User: A lone tryptophan sits among the strand residues of this site on a lipocalin-like protein from Mucilaginibacter. How does the nanobody meet it?

Target: MKTNLIKCVAVSTVVIFSACGSESPDGIYVAKWKNEFSVADDTIIIKDNIVTKRTGYQKIRNGKLKPKEWSVQRWRFNDPDSPVIEPGEKEISIGTTTYKLIEP

Starting nanobody: QVQLQESGGGLVQAGGSLRLSCAASGSSIENLPVGWYRQAPGKQREFVAISLGGLILYAGSVKGRFTISRDNAKNTVYLQMNSLEPEDTAVYYCNVIEGTTLYWGQGTQVTVSA

Here is the predicted structure of the unmutated complex.
Amino acid sequence: MKTNLIKCVAVSTVVIFSACGSESPDGIYVAKWKNEFSVADDTIIIKDNIVTKRTGYQKIRNGKLKPKEWSVQRWRFNDPDSPVIEPGEKEISIGTTTYKLIEP
Amino acid sequence: QVQLQESGGGLVQAGGSLRLSCAASGSSIENLPVGWYRQAPGKQREFVAISLGGLILYAGSVKGRFTISRDNAKNTVYLQMNSLEPEDTAVYYCNVIEGTTLYWGQGTQVTVSA
Repeated sequence: MKTNLIKCVAVSTVVIFSACGSESPDGIYVAKWKNEFSVADDTIIIKDNIVTKRTGYQKIRNGKLKPKEWSVQRWRFNDPDSPVIEPGEKEISIGTTTYKLIEP
Repeated sequence: QVQLQESGGGLVQAGGSLRLSCAASGSSIENLPVGWYRQAPGKQREFVAISLGGLILYAGSVKGRFTISRDNAKNTVYLQMNSLEPEDTAVYYCNVIEGTTLYWGQGTQVTVSA
């Protein structure tokens, strides 16, 4: 039997964190986004505290889409030096981007 | 729109091996995330493996025994399953993510006898 708890250390009386002892929000999450420089599709897969983010994007130059490129990032959920993931109802957020759950 | 068809399942004794195939049509899957999931009777569908952008992730229970791979010329993804155990018995599904849409195959049954 695998416990979902990791050892947590209470470090202050005003600590409101999910970073210690929190179960990762496992699933597949997707978003499309665009800004003045790019359009993109993101896929985020979270499993057992491992976050893998794949972005397929096209740069916009002189009003035209360039060929599609891909990047992949991988990090441990809630590491202090990693992007902050804010779980929500059937979604997660990173910065201003909300990713919708498509597979738990 | 991608259509997926799994094959290669069957009955095998514990310790044996199988290779599953997932043939895709309708769109190239060369640069798309592809994965394998499984569902045992009475259980939720669970993650097995995924391949995206040169990175591969396995469920802990299959790491070291299963290998996901691709043949882009055939528009096909594979799951090589070695050292099979009765607990691996399930219907195996492949999936592909195109844009924000998740496409599933119909599944192939794998049965591992003691």

Model: That tryptophan is the target's W70, touched by N31 in the binder's CDR1. CDR2 lies against the target's I45, T52 and R54, and CDR3 against its I28, V30–K32 and I102. Numbering runs sequentially along each chain, without an antibody scheme. All structures and binding effects here are model predictions, and experiments might disagree.

User: What does the swap L57I in CDR2 do?

Model: Predicted binding is essentially unchanged. Leucine only grazes the target's K47, T52 and R74, while isoleucine rests on its I45 to no evident benefit. The starting design stays.

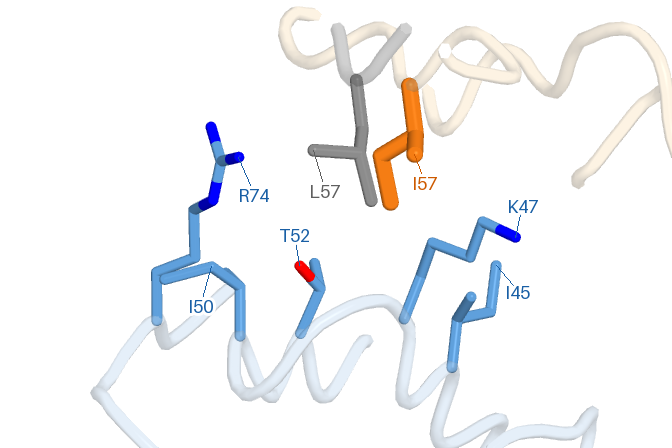
L57I near the target's I45, K47, T52 and R74, with the old side chain gray, the new one orange and target residues blue. Only one of the repeated predictions is pictured each time, with dashes for its possible hydrogen bonds; the text counts only contacts that most of the models share.

User: And L52E/I56E, also in CDR2?

Model: That is a poorer predicted binder, so it is dropped. Glutamate at 52 keeps the target's R54 and adds a backbone hydrogen bond to R74, but loses I45 and T52. A charge may suit that partly nonpolar patch badly. Position 56 has no lasting contact either way, though it could still contribute.

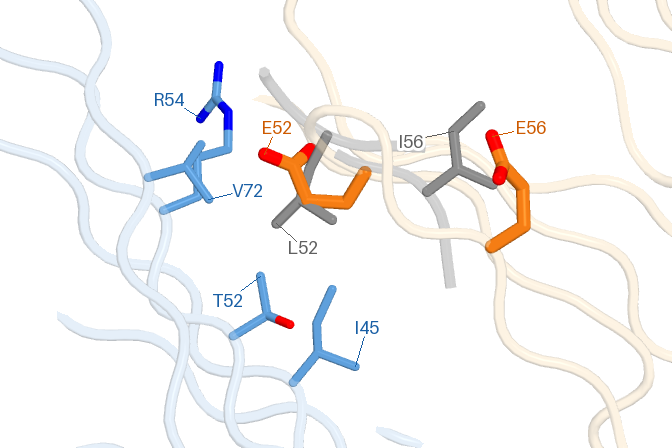
L52E/I56E near the target's I45, T52, R54 and V72.

User: What about L52I/T100I?

Model: A predicted gain, and this becomes the best design so far. I52 keeps the same neighbors. In CDR3, I100 retains the target's V30, A31 and K32 and also reaches D41. Replacing a hydroxyl with hydrocarbon plausibly suits that surface, but this step cannot divide the credit.

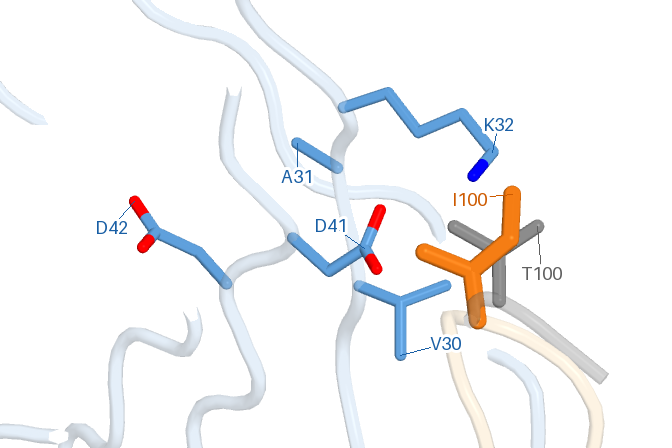
T100I beside the target's V30, A31, K32 and D41.

User: From there, I52V/G99F?

Model: It brings a large predicted loss, with no reliable binding arrangement. Valine shortens a side chain lying on the target's I45, T52 and R54. Phenylalanine adds bulk where CDR3's glycine skims the target's D41 and T43. Either could be responsible.

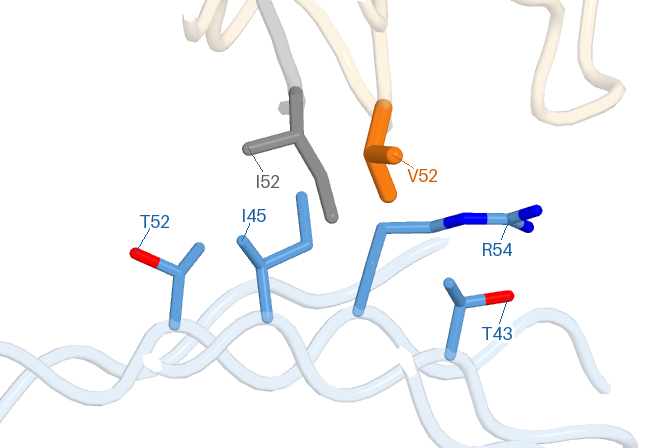
I52V near the target's T43, I45, T52 and R54.

User: And I52L alone?

Model: Restoring leucine gives a poorer predicted binder, so I52 stays. Both isomers touch the target's I45, T52 and R54, and the contacts do not explain the difference.

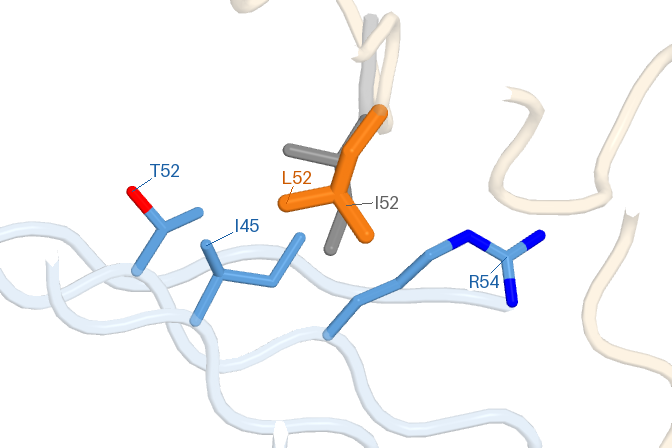
I52L against the target's I45, T52 and R54.

User: How does I50L/L102F fare?

Model: It is a much poorer predicted binder, and its placement is uncertain. Beforehand, the binder's I50 in CDR2 touches the target's I45, and its L102 in CDR3 meets the target's I102 and E103. Either reshaping might spoil the fit.

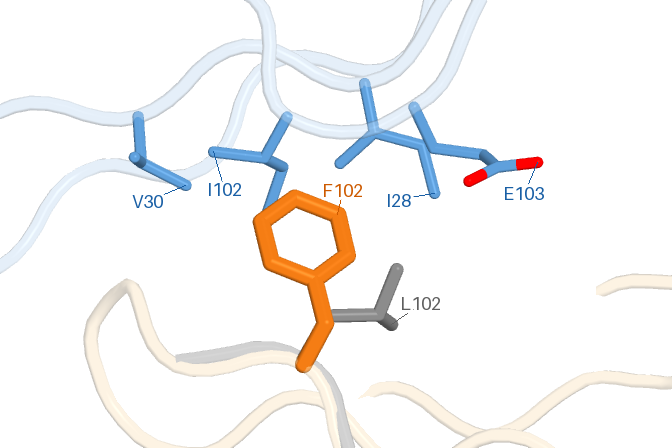
L102F laid onto the earlier design's pose, near the target's I28, V30, I102 and E103.

User: What happens with P33Y/L57F?

Model: The pair yields a predicted gain and is kept. In CDR1, proline touches the target's R54, whereas tyrosine covers I28 and I45, good nonpolar partners for a ring. F57 stays on the target's K47.

The interface also shifts. The binder's L32, I97 and W104 pick up the target's W70, I102 and P104, respectively. The binder's I50 leaves I45, and its Y37 and R45 leave the target's E103, giving up a salt bridge. Neither swap can take sole credit.

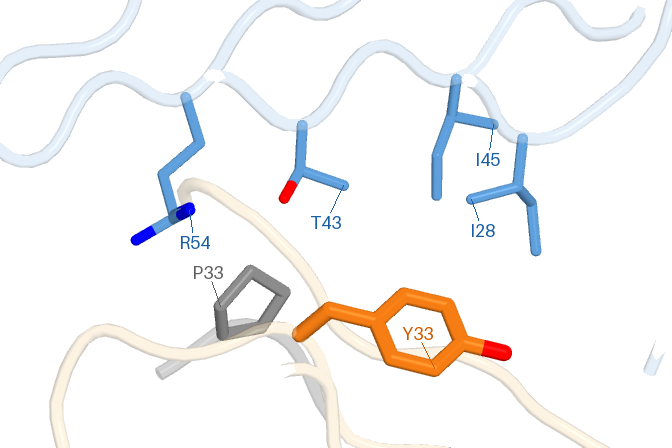
P33Y near the target's I28, T43, I45 and R54.

User: And L32W/I97M?

Model: The prediction hardly moves, so neither is kept. Position 32 trades the target's W70 for T43, I45 and R54, while 97 trades V30 and I102 for I28 and T43. The binder's E30 gains a salt bridge to R54, but its I52 loses T43 and R54 and its N31 loses W70. These exchanges may cancel.

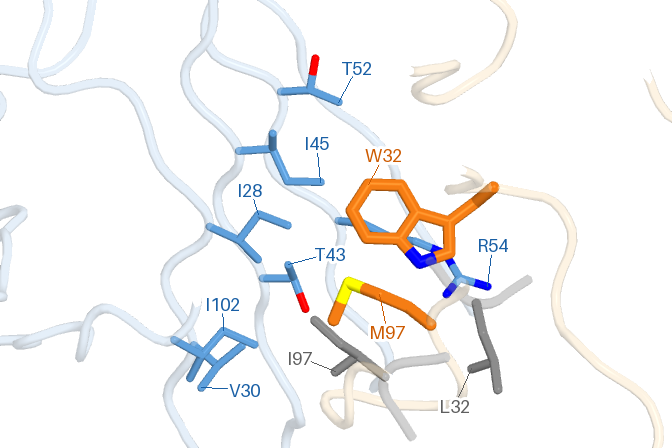
L32W/I97M among the target's I28, V30, T43, I45, R54 and I102.

User: What of N31L/G99S?

Model: The predicted loss is large, and no dependable complex emerges. Leucine replaces the asparagine on the target's W70, and serine replaces the glycine near its D41 and T43. Glycine may allow a bend that CDR3 needs, but the swaps are not separated.

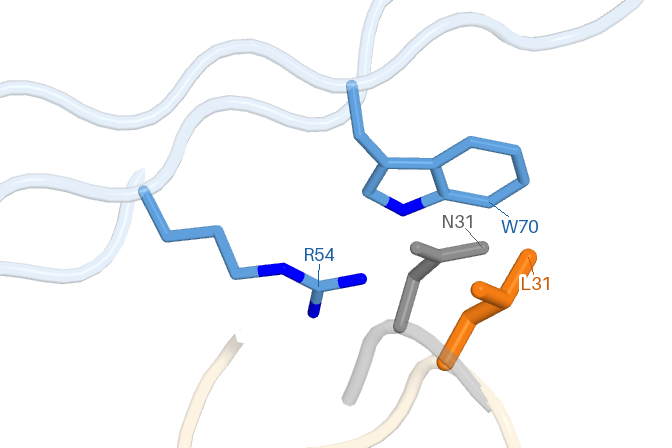
N31L beside the target's R54 and W70.

User: L102N by itself?

Model: A far poorer predicted binder results, with no trustworthy pose. Leucine sits on the target's I102 and P104, nonpolar residues that probably offer little to an amide.

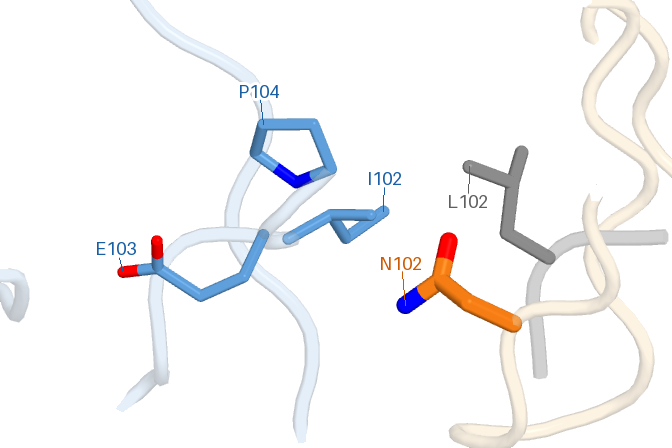
L102N near the target's I102, E103 and P104.

User: And L102M?

Model: This too is a large predicted loss without a settled pose. Methionine is nonpolar, so that property alone seems insufficient. Leucine's compact, branched shape may be what fits the target's I102 and P104.

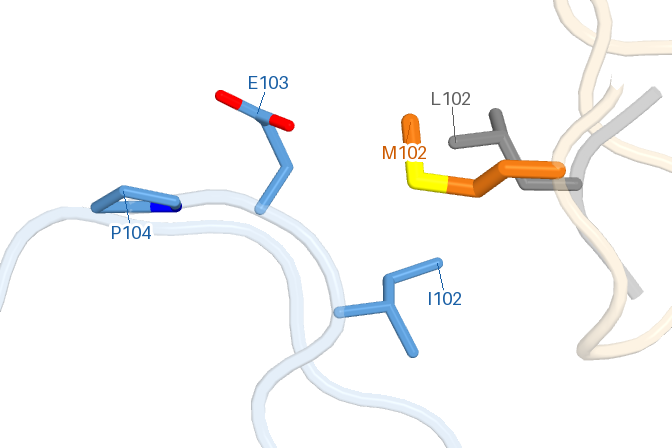
L102M near the target's I102, E103 and P104.

User: What does F57W do?

Model: It makes a better predicted binder, now the best design so far. Tryptophan keeps phenylalanine's contact with the target's K47, extends to I45 and hydrogen-bonds to D48. Its broad ring and NH donor plausibly suit this mixed surface.

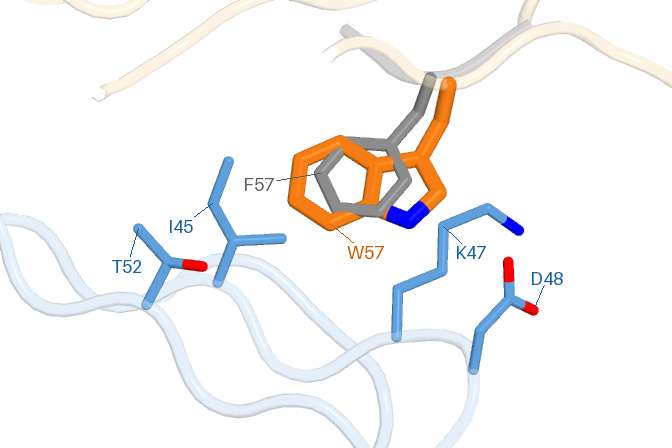
F57W beside the target's I45, K47, D48 and T52.

User: Then W57R/I100V?

Model: Predicted binding stays about level, so W57 and I100 remain. Arginine keeps the target's K47 and forms a salt bridge with D48, perhaps making up for losing I45. Valine still covers the target's V30, A31 and K32, while the binder's L55 leaves R74.

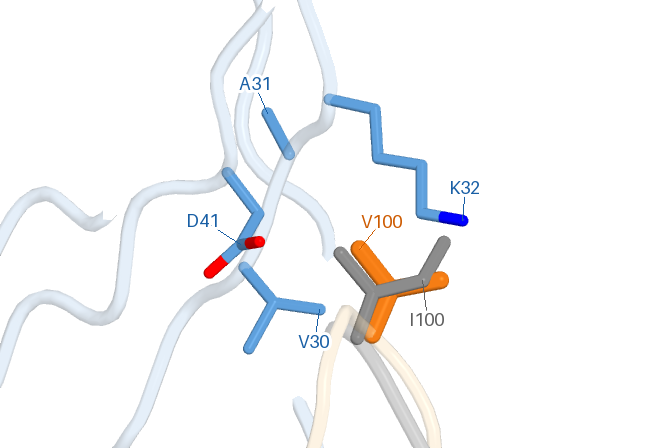
I100V beside the target's V30, A31, K32 and D41.

User: What about I52L in this design?

Model: Here it is a predicted gain, and it is kept. Isoleucine now touches the target's T43, I45 and R54, and leucine adds T52. The same swap was a predicted loss before Y33 and W57 arrived, which suggests that these neighbors change which shape fits.

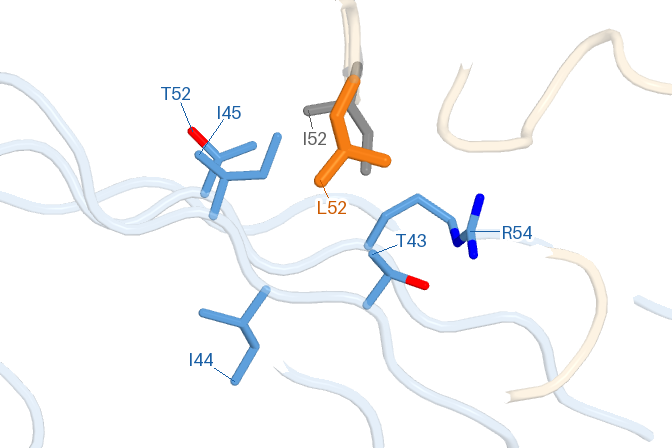
I52L against the target's T43, I45, T52 and R54.

User: And L52Y/G54S?

Model: That design is a much poorer predicted binder. Tyrosine retains the target's I45, T52 and R54 but loses T43, and serine gives up glycine's faint touch on R74. Farther away, the binder's Y37 and L102 leave the target's P104, and its I97 leaves V30, suggesting that the whole nanobody shifts.

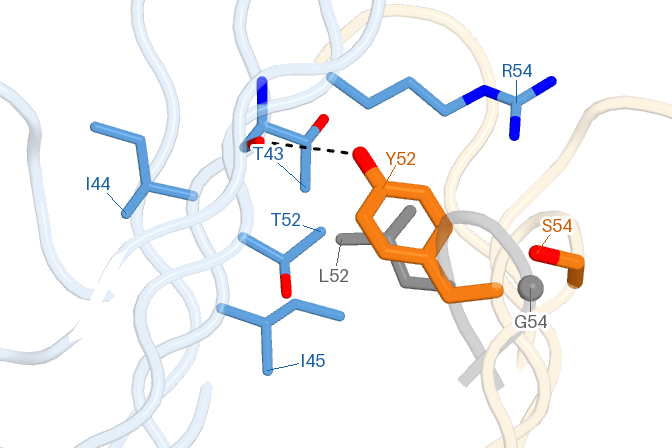
L52Y/G54S near the target's T43, I45, T52 and R54.

User: What about L52Y/G99P?

Model: A large predicted loss follows. Tyrosine keeps leucine's partners and hydrogen-bonds to the target's T43 backbone, and proline rests on its D41. Yet the binder's Y37, I97 and I100 lose the target's P104, V30 and A31, respectively. Tyrosine may be too bulky, though it never appears without a glycine swap.

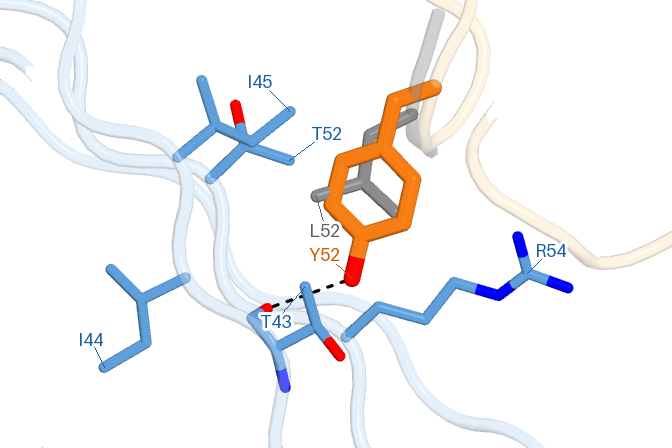
L52Y near the target's T43, I45, T52 and R54.

User: Which design is best overall?

Model: The one carrying P33Y/L57W/T100I, with leucine back at 52. It is a far better predicted binder than the start, and its interface is modelled with confidence.

Final nanobody: QVQLQESGGGLVQAGGSLRLSCAASGSSIENLYVGWYRQAPGKQREFVAISLGGLIWYAGSVKGRFTISRDNAKNTVYLQMNSLEPEDTAVYYCNVIEGITLYWGQGTQVTVSA

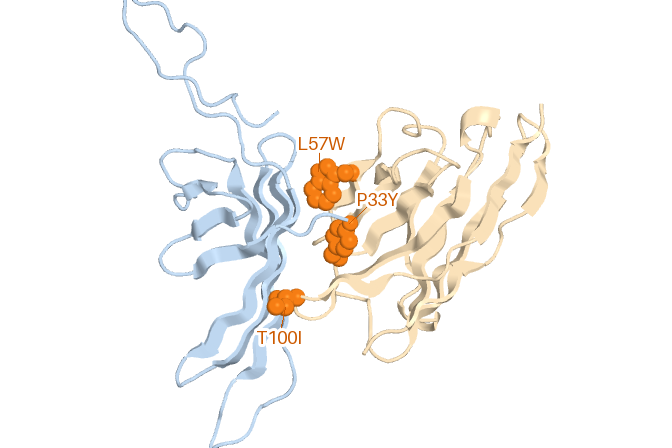
The final complex, with the target pale blue, the binder pale orange and side chains that differ from the start as orange spheres.

User: So what does this target want?

Model: The predictions favor nonpolar coverage of its strands, centered on I45. On the binder, that means Y33 over the target's I28 and I45, and leucine or isoleucine at 52, depending on its neighbors, against T43, I45, T52 and R54. Tryptophan suits 57, beside the target's I45 and K47, and a branched nonpolar residue suits 100, over V30–K32. The binder's N31 and L32 cover W70, while its L102 meets the target's I102 and P104.

The predictions weigh most clearly against asparagine or methionine at binder position 102. They also discourage glutamate, valine or tyrosine at 52 and replacing G99, though those swaps only appear in pairs. Added salt bridges bring no net predicted gain where they come with lost packing.